# Designing a minibinder against a Bacillota tRNA-specific adenosine deaminase

This site on the tRNA-specific adenosine deaminase from Bacillota posed a mixed chemical problem. Its loops offered backbone groups that could form hydrogen bonds, while neighbouring helices combined nonpolar patches with both acidic and basic side chains. A binder had to cover the nonpolar surface without leaving buried polar groups unpaired.

Target sequence: MHFSDEQNENFMQMALDQAKIAQSYGEVPIGCTIIDNRTSEIISVGYNEREETQNAIKHAEIIAIENACAKIGSWRLEHMSLYVTLEPCPMCAGAIINSRVEEVIFGAYDPKAGSVGSINNLFEETKYNHQPDFVGGILADDSASLLQNFFREIRRKK

Starting binder: MTEEKLKEKFEELFDKYSDVLTEEEIKILIEYFLDDDGDYREYNKTMDKLNQRRKNGEIKDTKLFRQAINQIEKTAEYLLEEEEEEDQ

All structures and binding effects described here were computed, and none was measured. The binder had 88 residues, so any residue numbered above 100 belongs to the target.

Binder helix 3 supplied most of the starting interface, with Y40, Y43, N44, M47, D48 and N51 gathered around target Y109. Helix 2 touched target P111, and helix 4 reached N120. Each candidate was made from the best design so far, called the template.

## Candidate 1: N44S, K45R, I69V, E73N

Predicted affinity was higher with N44S, K45R, I69V and E73N, and this candidate became the template. On helix 3, the smaller S44 kept asparagine's hydrogen bond to the Y109 backbone. R45, replacing a lysine with no lasting contact, formed a salt bridge to D141 as R41 lost its own. On helix 4, V69 only brushed S118, as isoleucine had, while N73 gained a hydrogen bond to the P111 backbone. The backbone of binder G38 also bonded to Q148 and R152. These polar pairings probably helped, although no replacement was isolated.

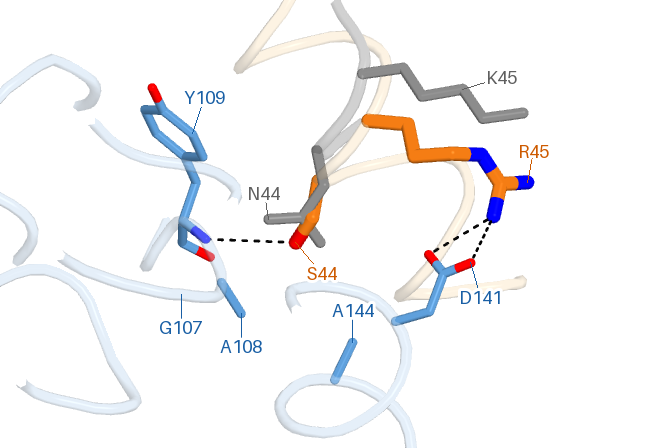
N44S and K45R near target A108, Y109 and D141, with old side chains gray, new ones orange and target residues blue. Throughout, dashed lines are the polar contacts of just the one model drawn; the text counts only contacts that most of the models share.

## Candidate 2: Y40F, M47F, N70W, E86Y

Y40F, M47F, N70W and E86Y came out far behind in the prediction, with no reliable binding pose. In the template, Y40 lay among A108, Y109, A144, L147 and Q148 and hydrogen-bonded to the Y109 backbone. Phenylalanine lacks the hydroxyl for that bond. The new rings at 47 and 70, both near S118, might also have crowded the interface.

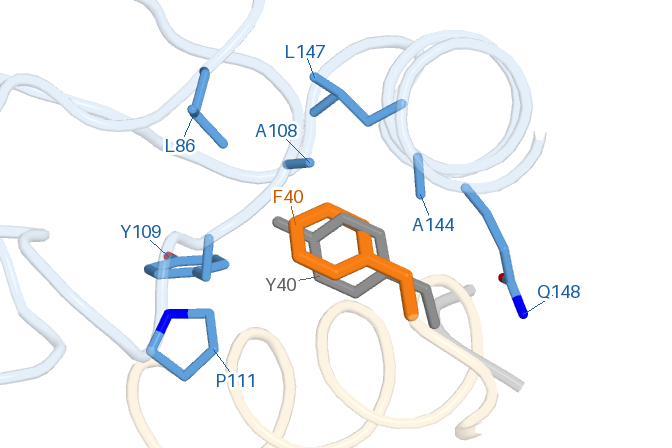
Y40F with target A108, Y109, L147 and Q148.

## Candidate 3: D36P, Y40A, Q52E

With D36P, Y40A and Q52E, predicted affinity was far lower, and the binder could not be placed with confidence. Alanine removed both the ring and the hydroxyl of Y40, a plausible cost. Proline also constrained a loop where D36 had grazed R152 and R155, whereas Q52 had no stable target partner to lose.

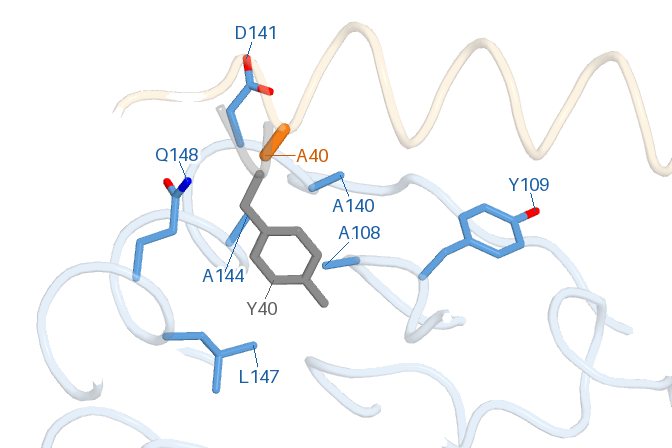
Y40A with target Y109, A144, L147 and Q148.

## Candidate 4: Y40A, D48S, E84Q, D87K

The combination of Y40A, D48S, E84Q and D87K fell far behind in the prediction and gave no dependable pose. D48 had both touched and hydrogen-bonded to Y109, so two partners of that target residue were shortened together. This seemed a likelier cause than the changes at 84 and 87, which had no regular target contact.

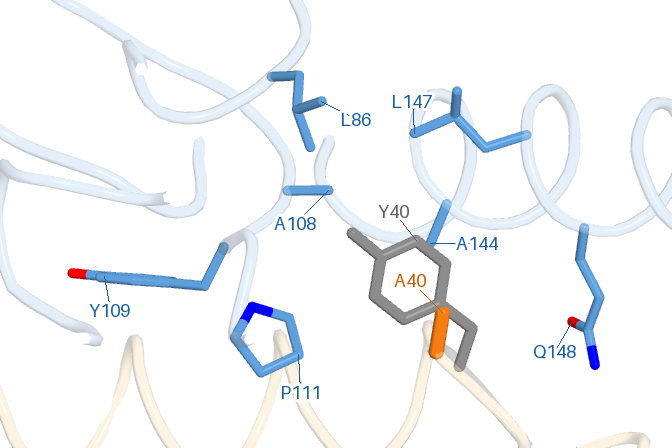
Y40A with target A108, Y109, P111 and L147.

## Candidate 5: Y40F, E84Y, D87A, Q88W

Y40F, E84Y, D87A and Q88W gave lower predicted affinity. F40 retained much of tyrosine's packing but lost its contacts with Y109, including the backbone hydrogen bond. At the binder's previously unengaged tail, Y84 stayed free, the A87 backbone bonded to target R50, and W88 settled against target V28, I30, L86, D110 and F151. The added surface apparently did not compensate for losses elsewhere.

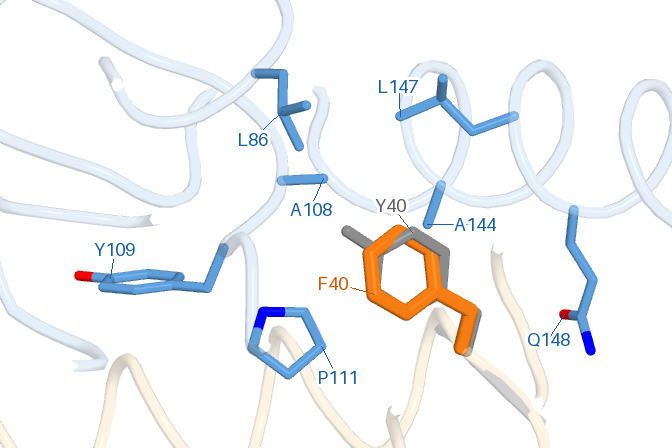
Y40F with target A108, Y109, P111 and A144.

## Candidate 6: E11D, Y40R, R41V, D87N

Predicted affinity was essentially unchanged by E11D, Y40R, R41V and D87N, so the template stayed. R40 left A108 and Y109 but lay along L147, Q148 and F151, keeping its backbone bond to Q148. V41 touched D141 and A144, as arginine had, and also S145. Positions 11 and 87 remained outside the interface. Tyrosine was therefore replaceable in this combination, perhaps because arginine's long chain supplied packing or because valine offset a loss.

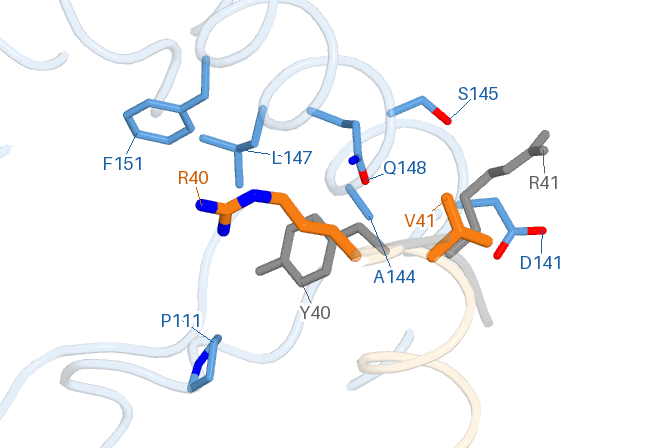
Y40R and R41V with target D141, A144, Q148 and F151.

## Candidate 7: R41Y, S44T, E86D

The prediction placed R41Y, S44T and E86D far behind the template. Y41 added contacts with S145 and Q148, while Y40 lost its hold on Q148. T44 kept the bond to the Y109 backbone but no longer touched A108, and D86 remained unengaged. The ring at 41 or the extra methyl at 44 may have changed how helix 3 sat.

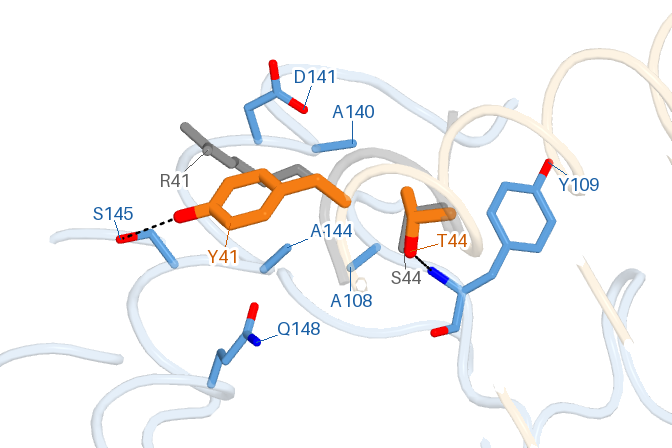
R41Y and S44T with target A108, Y109, S145 and Q148.

## Candidate 8: Y32D, Y43E, N73P, D87N

Predicted affinity was much lower for Y32D, Y43E, N73P and D87N, and no trustworthy pose emerged. Y32 had skimmed P111, Y43 had rested on it, and N73 had bonded to its backbone. Carboxylates are poor partners for a nonpolar proline ring, and P73 could have distorted helix 4 as well as removing a hydrogen bond.

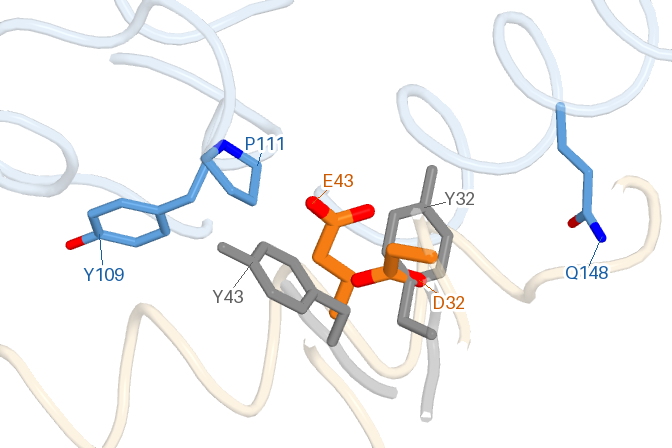
Y43E and Y32D with target Y109, P111 and Q148.

## Candidate 9: R41M

R41M alone came out behind in the prediction. Methionine kept arginine's contact with D141 but lost A144. Nearby, Y40 disengaged from Q148 and G38 from R152, although D37 gained a salt bridge to R155. As with tyrosine at 41, the cost may have come partly from disturbing the neighbouring Y40.

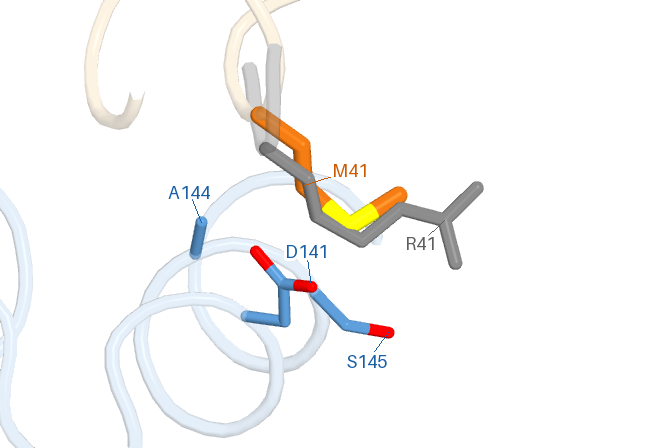
R41M with target D141, A144 and S145.

## Candidate 10: D36V, R45L, N51S, E84Q

D36V, R45L, N51S and E84Q lowered predicted affinity sharply and left the pose unresolved. Leucine could not reproduce the salt bridge from R45 to D141, and serine may have been too short to reach the G117 backbone as N51 had. The loop replacement at 36 could also have contributed.

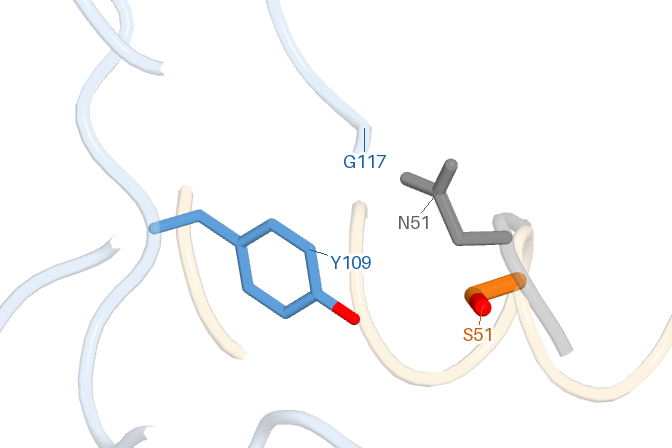
N51S with target Y109 and G117.

## Candidate 11: N51E, R66M, E85D

With N51E, R66M and E85D, the binder finished far behind in the prediction. E51 still touched Y109 but lost the bond to the G117 backbone, consistent with a carboxylate's inability to donate a hydrogen bond. Y40 also lost A108 and its bond to Y109. The other changes looked minor: M66 gave up a faint contact with I119, and D85 just reached F151.

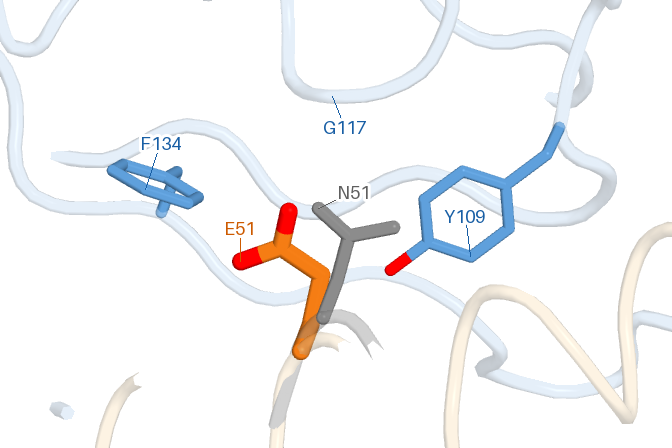
N51E with target Y109, G117 and F134.

## Candidate 12: S18K, R41V, R66H

S18K, R41V and R66H came out ahead in the prediction, and all were carried into the new template. Where R66 had only grazed I119, H66 nestled against G117, I119 and N120 and hydrogen-bonded to the S118 backbone. V41 preserved contact with D141 and A144, while K18 stayed clear of the target. Binder D37 gained a salt bridge to R152 as G38 lost its hydrogen bonds. The fit of a compact polar ring against the target loop was a plausible source of the gain, but R66H was not tested alone.

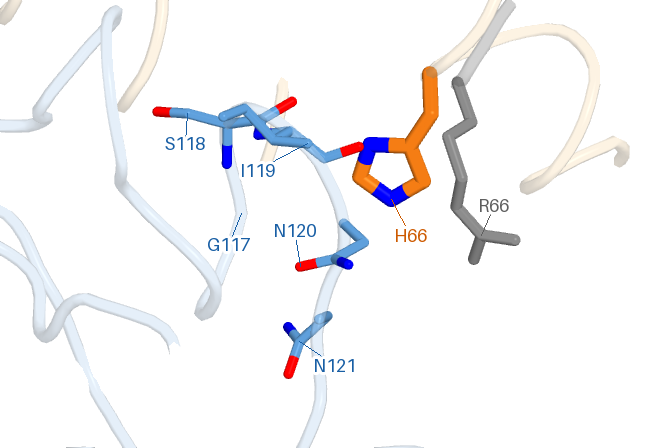
R66H with target G117, S118, I119 and N120.

## Candidate 13: F33M, Y43E, R54E

Predicted affinity was lower after F33M, Y43E and R54E. Position 33, on helix 2, moved from P111 to K112, and E43 put a charge where an aromatic ring had met P111. Reversing the charge at 54 removed the salt bridge to E124, and Y40 lost its bond to Y109. Any of these changes could have contributed.

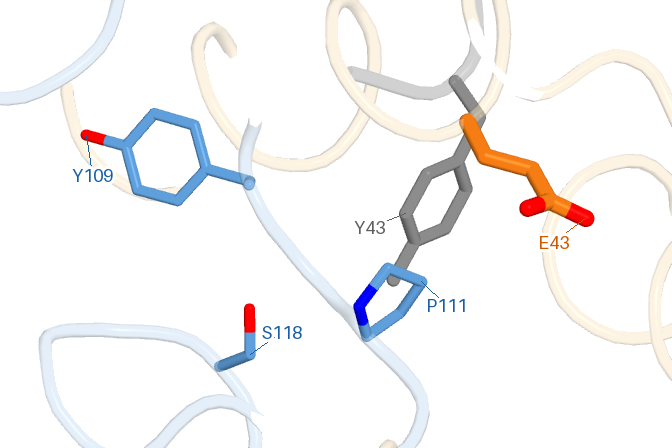
Y43E with target Y109, P111 and S118.

## Candidate 14: D36P, Y40A, N51Q, R54L

The candidate carrying D36P, Y40A, N51Q and R54L trailed the template in the prediction. Of tyrosine's partners, A40 retained only Q148. The longer Q51 shifted from Y109 and G117 to V116 and F134, and L54 could not pair with E124. P36 still grazed R155, but the neighbouring D37 lost its salt bridge. The cost was probably spread over several positions.

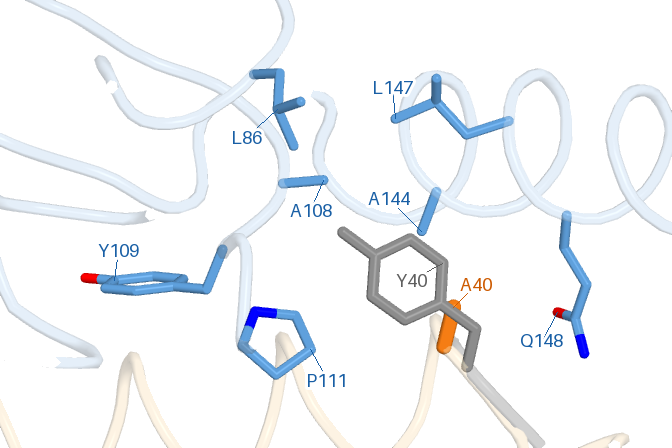
Y40A with target A108, Y109, A144 and Q148.

## Candidate 15: N70R

N70R alone gave higher predicted affinity and was kept in the template. Asparagine had scarcely reached I119, whereas arginine lay against it and hydrogen-bonded to its backbone. V69 also closed onto S118, and Y40 onto P111. Arginine's length and terminal hydrogen-bond donors appeared to suit the gap between helix 4 and this target loop.

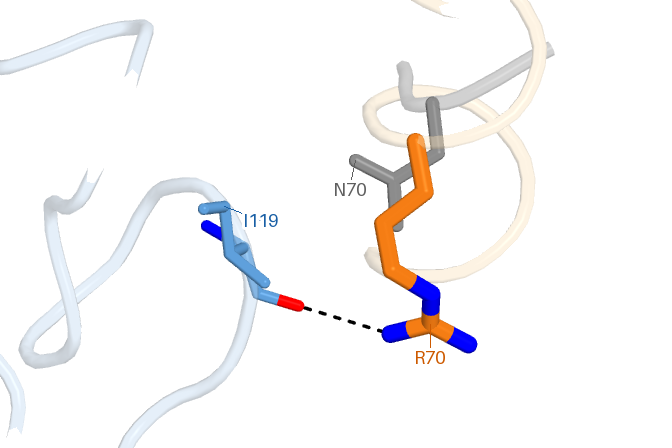
N70R with target I119.

## Candidate 16: D36P

On its own, D36P lowered predicted affinity. Both residues made only a glancing contact with R155, but with proline the D37 salt bridge to R152 disappeared, as did the recently gained packing of Y40 and V69. Proline restricts backbone geometry, so it may have acted by reshaping the loop leading into helix 3.

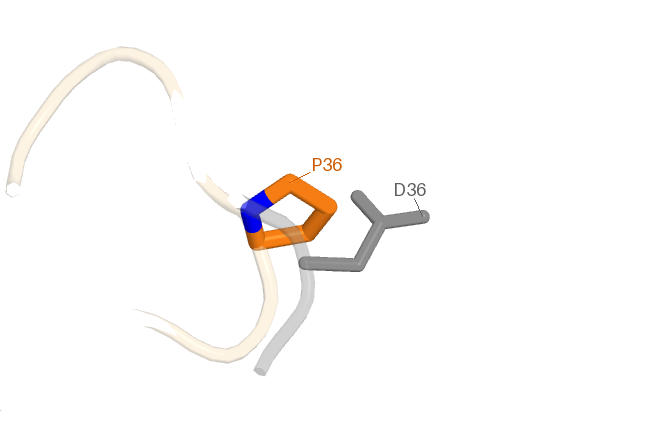
D36P in the binder, with no target residue near enough to be drawn.

## Candidate 17: S44L

S44L came out far behind in the prediction, without a credible pose. Serine had fitted against A108 while bonding to the Y109 backbone. Leucine's side chain cannot form hydrogen bonds and was probably too bulky for this close approach.

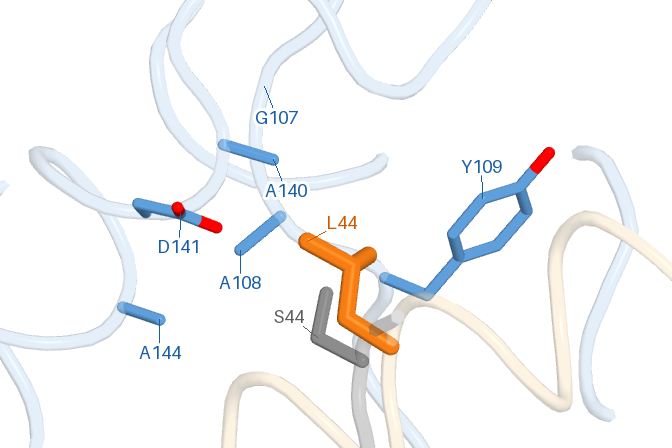
S44L with target A108, Y109, D141 and A144.

## What this target wants from a binder

Candidate 15 was the best design, with predicted affinity far higher than the start and a confidently modelled interface. It carried S18K, R41V, N44S, K45R, R66H, I69V, N70R and E73N.

Final binder: MTEEKLKEKFEELFDKYKDVLTEEEIKILIEYFLDDDGDYVEYSRTMDKLNQRRKNGEIKDTKLFHQAVRQINKTAEYLLEEEEEEDQ

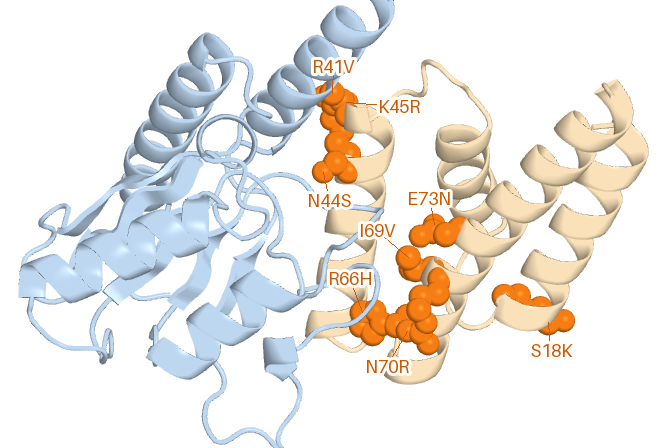
The final complex, with the target pale blue, the binder pale orange and side chains that differ from the start as orange spheres.

The predictions favored an interface centred on binder helix 3 and target Y109. Position 40 suited a large side chain with a polar end: tyrosine combined packing with a bond to the target backbone, and arginine was tolerated in one combination. Beside it, the preferred residues were a compact valine at 41 and a small, polar serine at 44. F33 and Y43 covered P111, while M47, D48 and N51 surrounded Y109, with the N51 amide also bonding to G117. At the edges, D37, R45 and R54 complemented the charges of R152, D141 and E124, and K55 bonded to the F134 backbone.

On helix 4, the predictions favored side chains able to hydrogen-bond to the backbone of target loops: H66 to S118, R70 to I119 and N73 to P111. Only the benefit of R70 was isolated.

The clearest things to avoid, each predicted to weaken binding by itself, were leucine at 44, methionine at 41 and proline at 36. Combined replacements also argued, less directly, against alanine or phenylalanine at 40, acidic residues facing P111, and giving up the asparagine at 51 or the peripheral salt bridges.